# Mutating a minibinder against a Desulfurobacterium GIY-YIG protein

The target, a GIY-YIG domain-containing protein from Desulfurobacterium: MNFPESKGTYILVFSLQKRKLIHTRNKSFMLSEGIYSYVGSAFGAGGLKSRLNRHLKKRKKKHWHLDYVSTFRSFKPLVVYCFPEERIECYIADKFEKVFESVPDFGCSDCSCKSHLFLVNSVSEVDKIISNLPFFSFNLGG

The starting binder, 78 residues long: NIEELLEILLEAIEIIQEKSGKRYRFQANPKAGKRMLRAMLRRLGPEGQKEIAKLPDRKERIEAFLEFLKKYYGISPD

This is the structural model for those sequences.
Amino acid sequence: MNFPESKGTYILVFSLQKRKLIHTRNKSFMLSEGIYSYVGSAFGAGGLKSRLNRHLKKRKKKHWHLDYVSTFRSFKPLVVYCFPEERIECYIADKFEKVFESVPDFGCSDCSCKSHLFLVNSVSEVDKIISNLPFFSFNLGG
Amino acid sequence: NIEELLEILLEAIEIIQEKSGKRYRFQANPKAGKRMLRAMLRRLGPEGQKEIAKLPDRKERIEAFLEFLKKYYGISPD
């Protein structure tokens, strides 16, 4: 997929079509069927393009919490929002925490946020909440 | 000058949105959009900005920005 080469923040919205229990190195998460929004950042060497394409791969060594979810067959990506050159991951996570049910402790081991994974009702709800921010969005199937 | 380049860059983005159907969308109010466009010009750098500004007409400058957007931001009319 051709995403921005730059560093920045992203939101990956996906559906999970079956309930899944996942066990990471030190935590377990029960994820119900539904639509989720994951908030992340890519300020490492590969930037947004490398990170997002990794999340879309089905076969990979599991490094991040999201790797334990994105490798399921029932994982269906819907849309990506990209915020090039912006470091607003925690700002977005804080906005989402106020309106969406969160998956506690998911994706936030190195920050003070309660979660970076949120159960949402629709892509349009995510779109509405971030409508005051500048972004490019990439339709993936939904 | 930089303001002229920002206007041409924005025009290139608008062409992409118009021609790409529902594949890409640029969302911004005018203030936030201008900040994002300036960040894109900073990525192009002063040498790249000079190279585009030297092109003889607006159509050639737009096409140069379309190539830049495809390469660095992953968006294109097709």
């Amino acid at each position: 997929m051709n995403f921005p080469e730059s560093k920045g923040t992203y939101i990956l919205v996906f559906s999970l079509q079956k309930r899944k229990l996942i066990h990471t190195r030190n935590k377990s998460f029960m994820l119900s069927e539904g639509i989720y929004s994951y908030v992340g950042s890519a300020f490492g060497a590969g930037g947004l393009k490398s990170r997002l394409n990794r999340h879309l791969k089905k076969r990979k060594k599991k490094h991040w919490h999201l790797d334990y979810v994105s490798t399921f067959r029932s994982f269906k990506p819907l849309v990506v929002y990209c915020f090039p050159e912006e470091r607003i991951e925690c700002y977005i996570a804080d906005k989402f925490e106020k309106v969406f049910e969160s998956v506690p402790d998911f994706g936030c081991s190195d920050c003070s946020c309660k979660s970076h994974l949120f159960l949402v009702n629709s892509v349009s709800e995510v779109d509405k909440i971030i409508s005051n921010l500048p972004f490019f969005s990439f339709n993936l199937g939904g | 000058n930089i303001e002229e380049l920002l206007e041409i860059l924005l025009e290139a983005i608008e062409i992409i949105q118009e021609k790409s159907g529902k594949r890409y969308r640029f969302q911004a109010n005018p203030k936030a959009g201008k900040r994002m466009l300036r960040a894109m010009l900073r990525r192009l750098g002063p040498e790249g900005q000079k190279e585009i500004a030297k092109l003889p007409d607006r159509k050639e400058r737009i096409e140069a920005f379309l190539e830049f957007l495809k390469k660095y931001y992953g968006i294109s009319p097709d």

The site centers on the target's strand from Phe135 to Asn139, which pairs with a binder strand. Binder helices reach the target's N-terminal loop and the region around Pro84. All structures and outcomes here are computed predictions, and none has been measured.

Every mutation is in the binder, and each variant is compared with the parent, the best design so far.

## 1. What does isoleucine 75 to leucine do?

It is predicted to be beneficial, and Leu75 is kept. Both side chains, in the binder's last loop, rest against target Phe136 and Phe138. Leucine's different branching may fit these rings better.

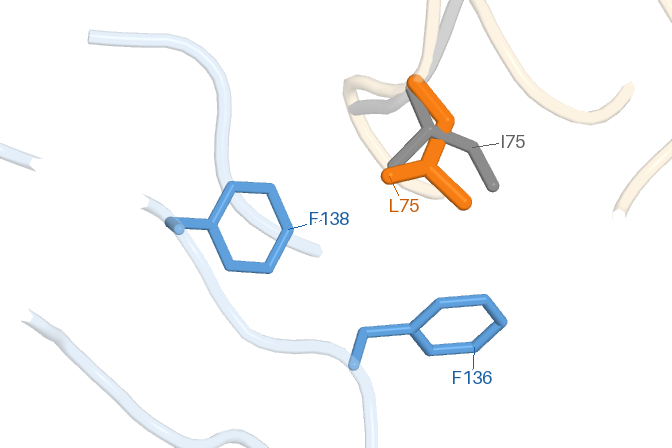
Isoleucine 75 to leucine, with the old side chain gray, the new one orange, and target Phe136 and Phe138 blue. Only one of the repeated predictions is pictured each time, with dashes for its possible hydrogen bonds; the description keeps to bonds found in a majority of the models.

## 2. How does arginine 23 to alanine fare?

It scores below the parent. This loop position keeps its backbone hydrogen bond to target Asn139, so the contacts leave the decline unexplained.

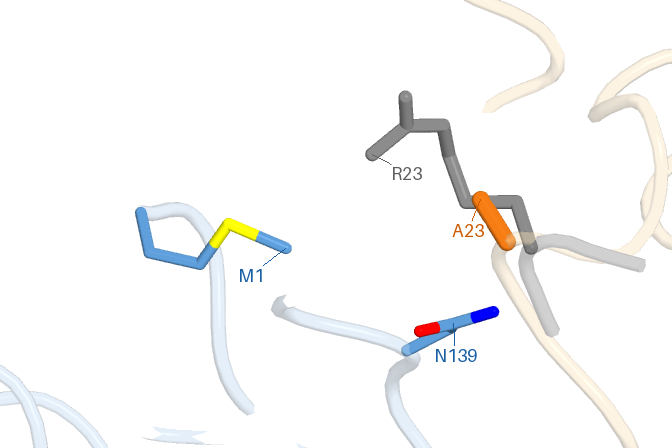
Arginine 23 to alanine, near target Met1 and Asn139.

## 3. What about arginine 25 to glycine with arginine 43 to asparagine?

The pair is predicted to weaken binding. Strand position 25 loses its salt bridge to target Asp127, which binder Arg23 takes over, and its backbone bond moves from target Ser137 to Phe135, suggesting slipped strand pairing. In helix 2, position 43 trades contact with target Ser6 for a hydrogen bond to Glu85. Either mutation could contribute.

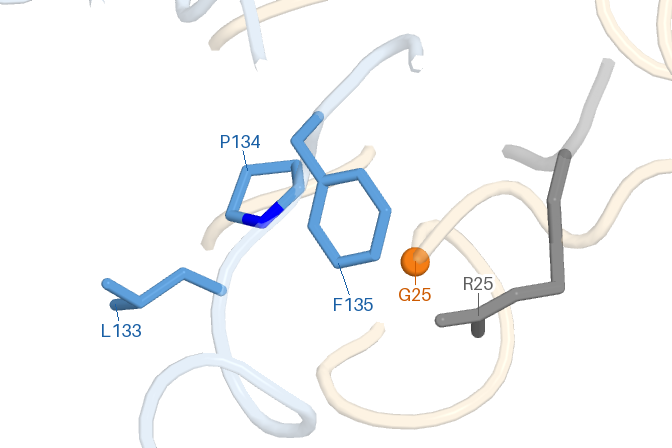
Arginine 25 to glycine, near target Leu133, Pro134 and Phe135, with the old binder laid onto the new pose.

## 4. What happens with tyrosine 73 to phenylalanine?

The change is predicted to be harmful. Without its hydroxyl, this helix 4 ring still touches target Pro4 but exchanges Pro84 for Ser6. The hydroxyl may help position it.

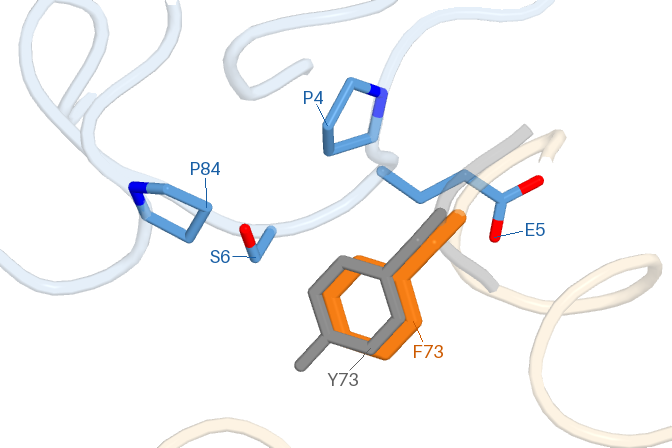
Tyrosine 73 to phenylalanine, among target Pro4, Glu5, Ser6 and Pro84.

## 5. How do isoleucine 13 to valine and glutamine 27 to phenylalanine combine?

Together they score below the parent. The shorter Val13 in helix 1 loses steady contact with target Phe136. Strand position 27 retains its backbone bond to target Phe135, but no longer packs against it or hydrogen-bonds to the Ser131 backbone. Both losses could matter.

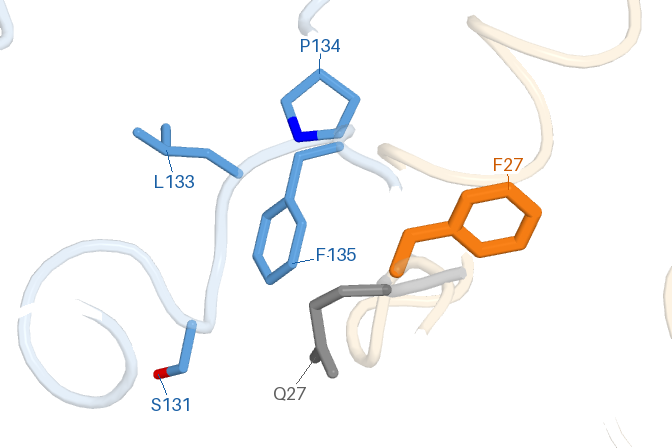
Glutamine 27 to phenylalanine, near target Ser131, Pro134 and Phe135.

## 6. And tyrosine 24 to isoleucine with arginine 38 to lysine?

This variant scores above the parent and replaces it. Ile24, a type of residue well suited to strands, preserves the packing against target Phe138. Position 38 in helix 2 has no lasting target contact before or after. Binder Tyr73 also gains contact with target Ser6 and a hydrogen bond to Glu85. Neither mutation can be credited alone.

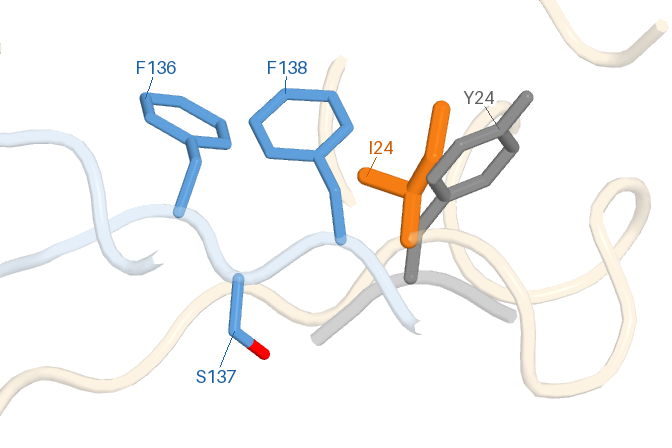
Tyrosine 24 to isoleucine, beside target Phe136, Ser137 and Phe138.

## 7. What comes of glutamine 27 to phenylalanine with methionine 36 to glutamate?

The pair is predicted to be strongly deleterious, and no reliable complex emerges. Besides removing the Gln27 side chain, it puts a charge where Met36 of helix 2 lies against target Pro84, Pro134 and Phe136. Burying glutamate there is probably costly, though it is not tested alone.

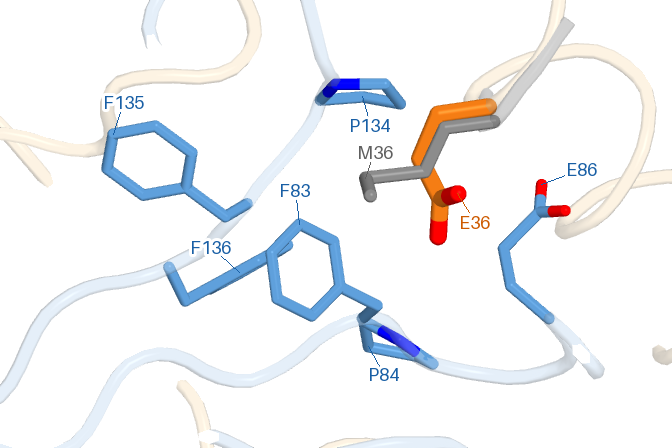
Methionine 36 to glutamate, near target Pro84, Pro134 and Phe136.

## 8. What about arginine 23 to asparagine with phenylalanine 26 to glutamate?

The variant scores far below the parent, and its placement is uncertain. In the parent, Arg23 bonds to target Asn139 through the backbone, while strand residue Phe26 lies against target Phe136. A carboxylate seems a poor substitute for that ring, but Asn23 may contribute too.

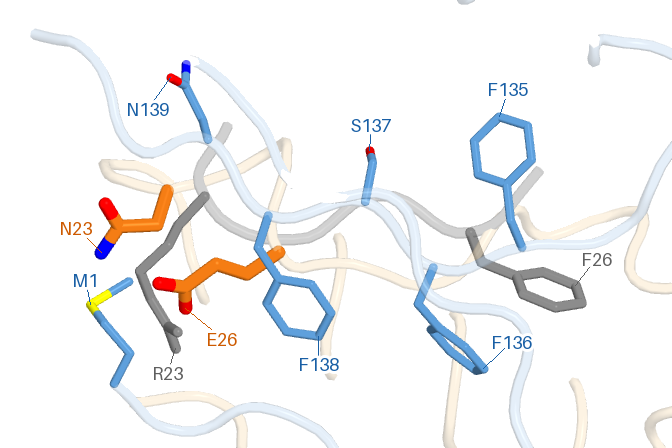
Arginine 23 to asparagine and phenylalanine 26 to glutamate, laid onto the earlier pose beside target Phe136 and Asn139.

## 9. How do isoleucine 24 to leucine and leucine 75 to lysine fare?

They are predicted to weaken binding sharply, leaving no dependable pose. Both original residues touch target Phe138, and Leu75 also meets Phe136. Lysine's charge may clash with this oily patch, although the effect of Leu24 cannot be separated out.

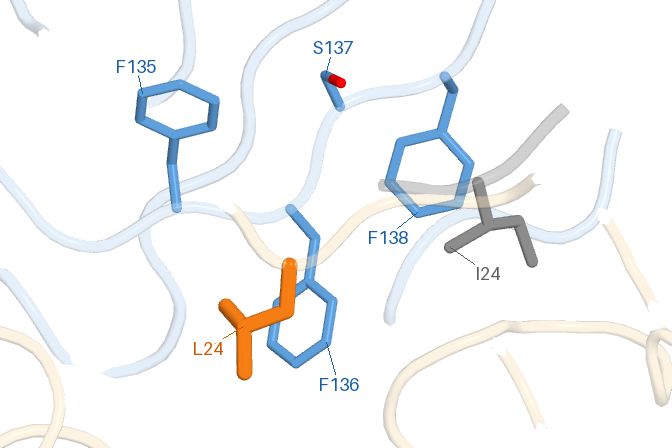
Isoleucine 24 to leucine, laid onto the earlier pose beside target Phe136 and Phe138.

## 10. What does phenylalanine 26 to isoleucine do?

It is predicted to be very harmful. Ile26 only grazes target Pro134 and Phe136, while binder Ile13 and Ile24 lose their packing and Arg23 shifts from target Asn139 to Ser137. An aromatic ring may be needed to seat the strand.

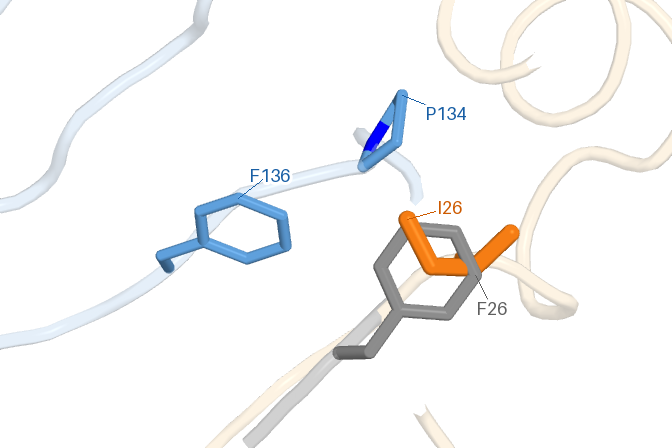
Phenylalanine 26 to isoleucine, near target Pro134 and Phe136, with the old binder laid onto the new pose.

## 11. What follows from arginine 35 to histidine with leucine 75 to aspartate?

The variant scores far below the parent. In helix 2, His35 scarcely reaches target Glu86, Arg35's salt-bridge partner. Asp75 leaves target Phe136 and Phe138, and binder Tyr73 loses target Ser6 and Glu85. Lost charge pairing and lost hydrophobic cover may both count.

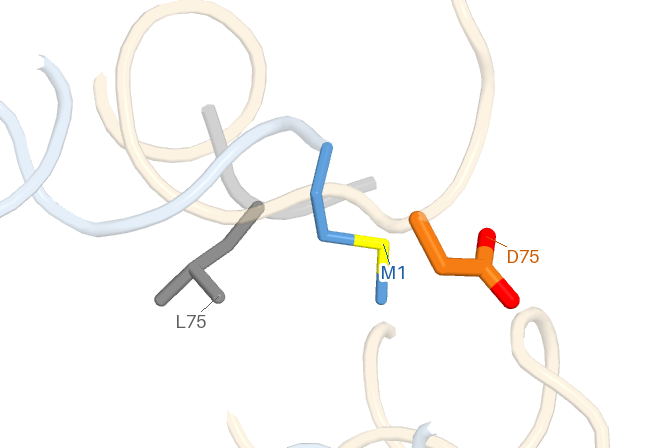
Leucine 75 to aspartate, near target Met1, with the old binder laid onto the new pose.

## 12. How does arginine 25 to tryptophan compare?

It is predicted to be strongly deleterious. Trp25 settles against target Pro134 and Phe136, giving up the Asp127 salt bridge and the Ser137 backbone bond. Binder Arg23 again moves to target Asp127, and binder Ile24 and Phe26 lose their aromatic partners. The strand appears to slip.

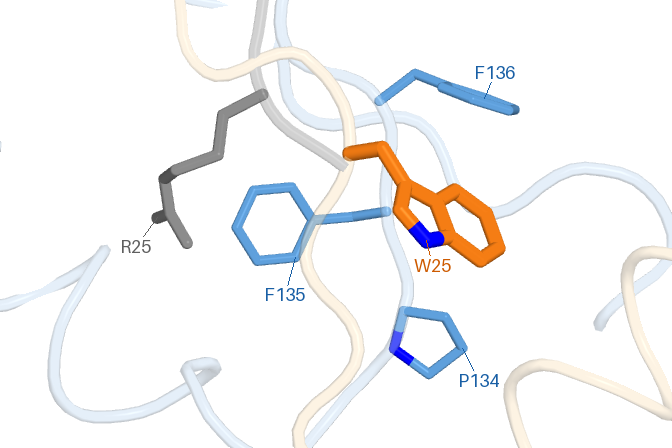
Arginine 25 to tryptophan, near target Pro134, Phe135 and Phe136, with the old binder laid onto the new pose.

## 13. What happens with asparagine 29 to arginine?

It is predicted to strengthen binding greatly, and Arg29 is carried forward. In the loop after the strand, Asn29 only brushes target Asn132, whereas the longer arginine packs against it. That reach probably helps, but with a few contacts lost elsewhere, it hardly explains the size of the gain.

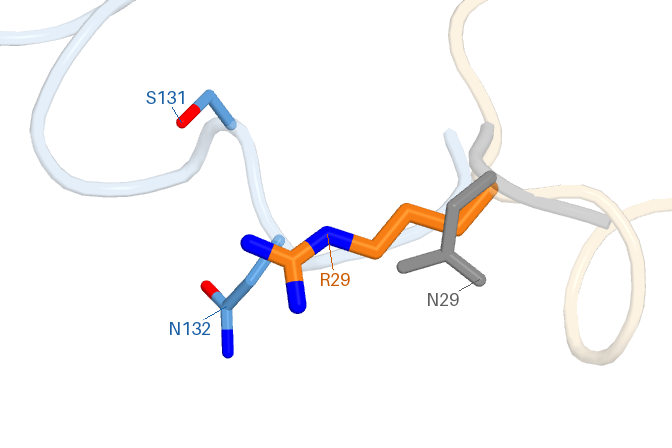
Asparagine 29 to arginine, beside target Ser131 and Asn132.

## 14. And arginine 25 to leucine?

It scores far below the parent. Leu25 touches target Phe135 but loses the links to Asp127 and Ser137. The pose shifts, and binder Arg23 once more claims target Asp127. Together with the glycine and tryptophan variants, this suggests that Arg25's salt bridge keeps the strands aligned.

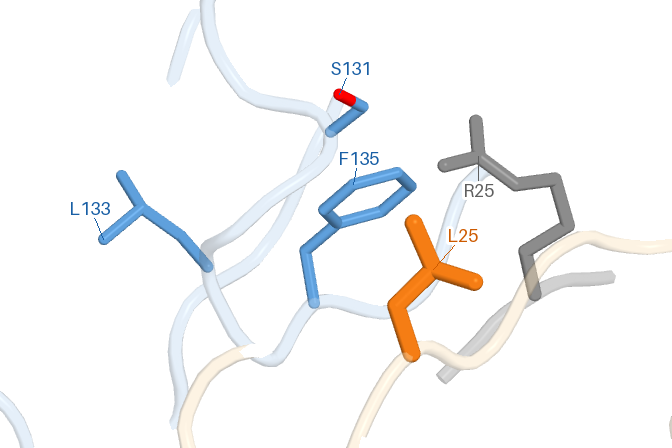
Arginine 25 to leucine, near target Ser131, Leu133 and Phe135, with the old binder laid onto the new pose.

## 15. What comes of arginine 23 to asparagine with glycine 74 to histidine?

The combination is predicted to be very harmful. Asn23 maintains the contacts with target Asn139. Loop residue Gly74 only skims the target, while His74 packs against and hydrogen-bonds to target Glu5. However, binder Tyr72 loses its backbone bond to that residue, and binder Met36 and Tyr73 leave target Pro84. Histidine may crowd this corner, though Asn23 could share the cost.

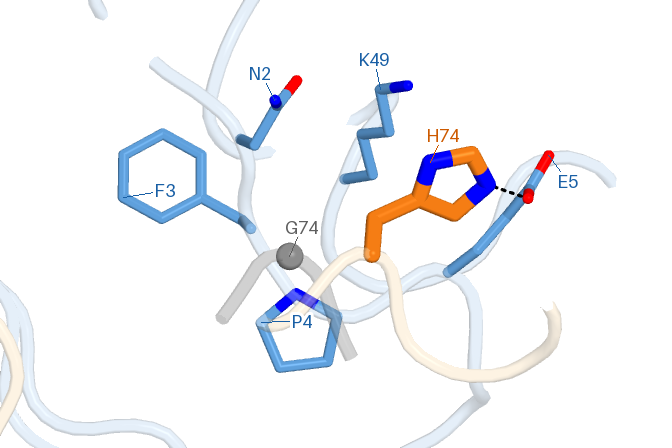
Glycine 74 to histidine, near target Asn2, Phe3, Pro4 and Glu5.

## 16. What about phenylalanine 26 to tyrosine with methionine 36 to leucine?

The pair is predicted to be helpful, and both mutations are kept. Tyr26 preserves the aromatic contact with target Phe136. Leu36 no longer reaches that ring but stays against target Pro84 and Pro134. No new contact accounts for the gain, and neither mutation is tested alone.

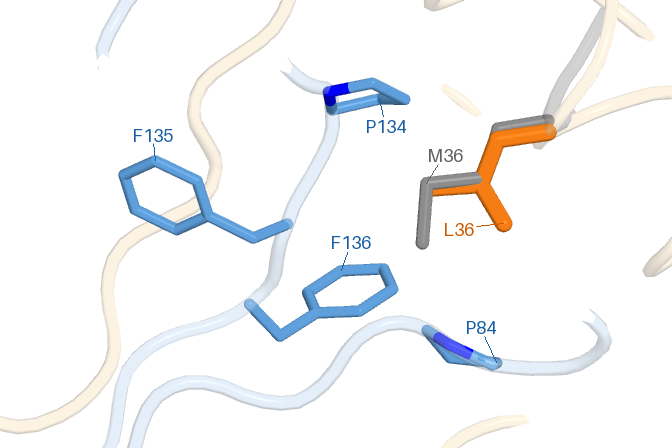
Methionine 36 to leucine, among target Pro84, Pro134, Phe135 and Phe136.

## 17. How do tyrosine 73 to glutamine and glycine 74 to aspartate fare?

They score far below the parent, with no trustworthy bound arrangement. Glutamine removes the ring lying against target Pro4 and Pro84, and aspartate adds bulk and charge close to the target's N-terminal loop. Either could disrupt the fit.

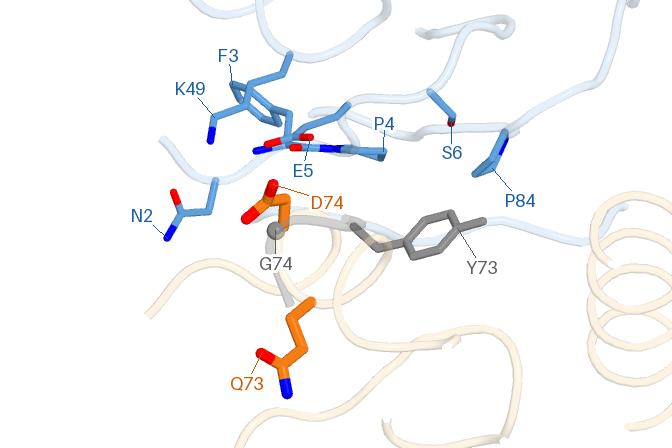
Tyrosine 73 to glutamine and glycine 74 to aspartate, near target Pro4, Glu5 and Pro84.

## 18. What does tyrosine 72 to isoleucine do?

It is predicted to be deleterious. The backbone bond to target Glu5 survives, so the contacts offer no explanation. A beta-branched residue may suit the end of helix 4 less well.

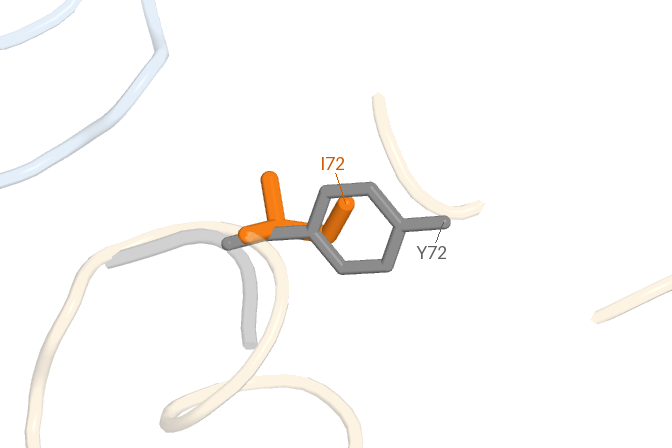
Tyrosine 72 to isoleucine, with no target residue close enough to be drawn.

## What does this target want from a binder?

The best design comes from variant 16 and carries Ile24, Tyr26, Arg29, Leu36, Lys38 and Leu75. It scores far above the start, with a confidently predicted interface.

Its sequence: NIEELLEILLEAIEIIQEKSGKRIRYQARPKAGKRLLKAMLRRLGPEGQKEIAKLPDRKERIEAFLEFLKKYYGLSPD

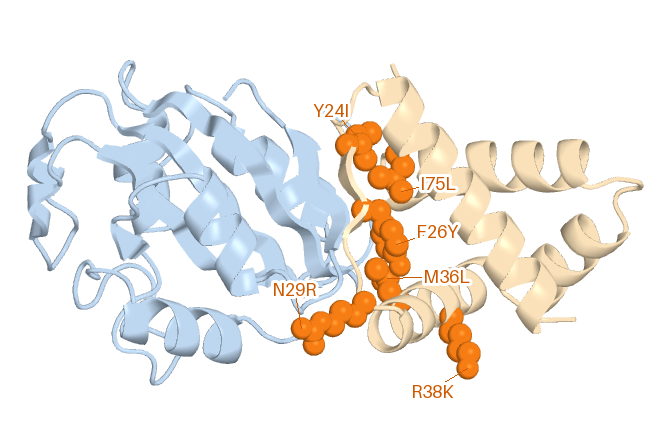
The final complex, with the target pale blue, the binder pale orange, and side chains that differ from the start as orange spheres.

The predictions favor a binder strand paired through positions 23, 25 and 27 with target Asn139, Ser137 and Phe135. Binder Arg25 bridges to target Asp127, Gln27 hydrogen-bonds to the target's Ser131 backbone, and Arg29 reaches target Asn132. Arginine is also preferred at 23.

They also favor nonpolar cover for target Phe136 and Phe138, supplied by binder Ile13, Ile24, Met40, Leu75 and an aromatic ring at 26. Binder Leu36 covers target Pro84 and Pro134, while binder Tyr73 meets target Pro4 and Pro84, flanked by Tyr72 and a compact Gly74.

The predictions argue against replacing Arg25 or removing the ring at 26. From paired mutations, and so less certainly, they also discourage charges at 26, 36 or 75 and larger residues at 74.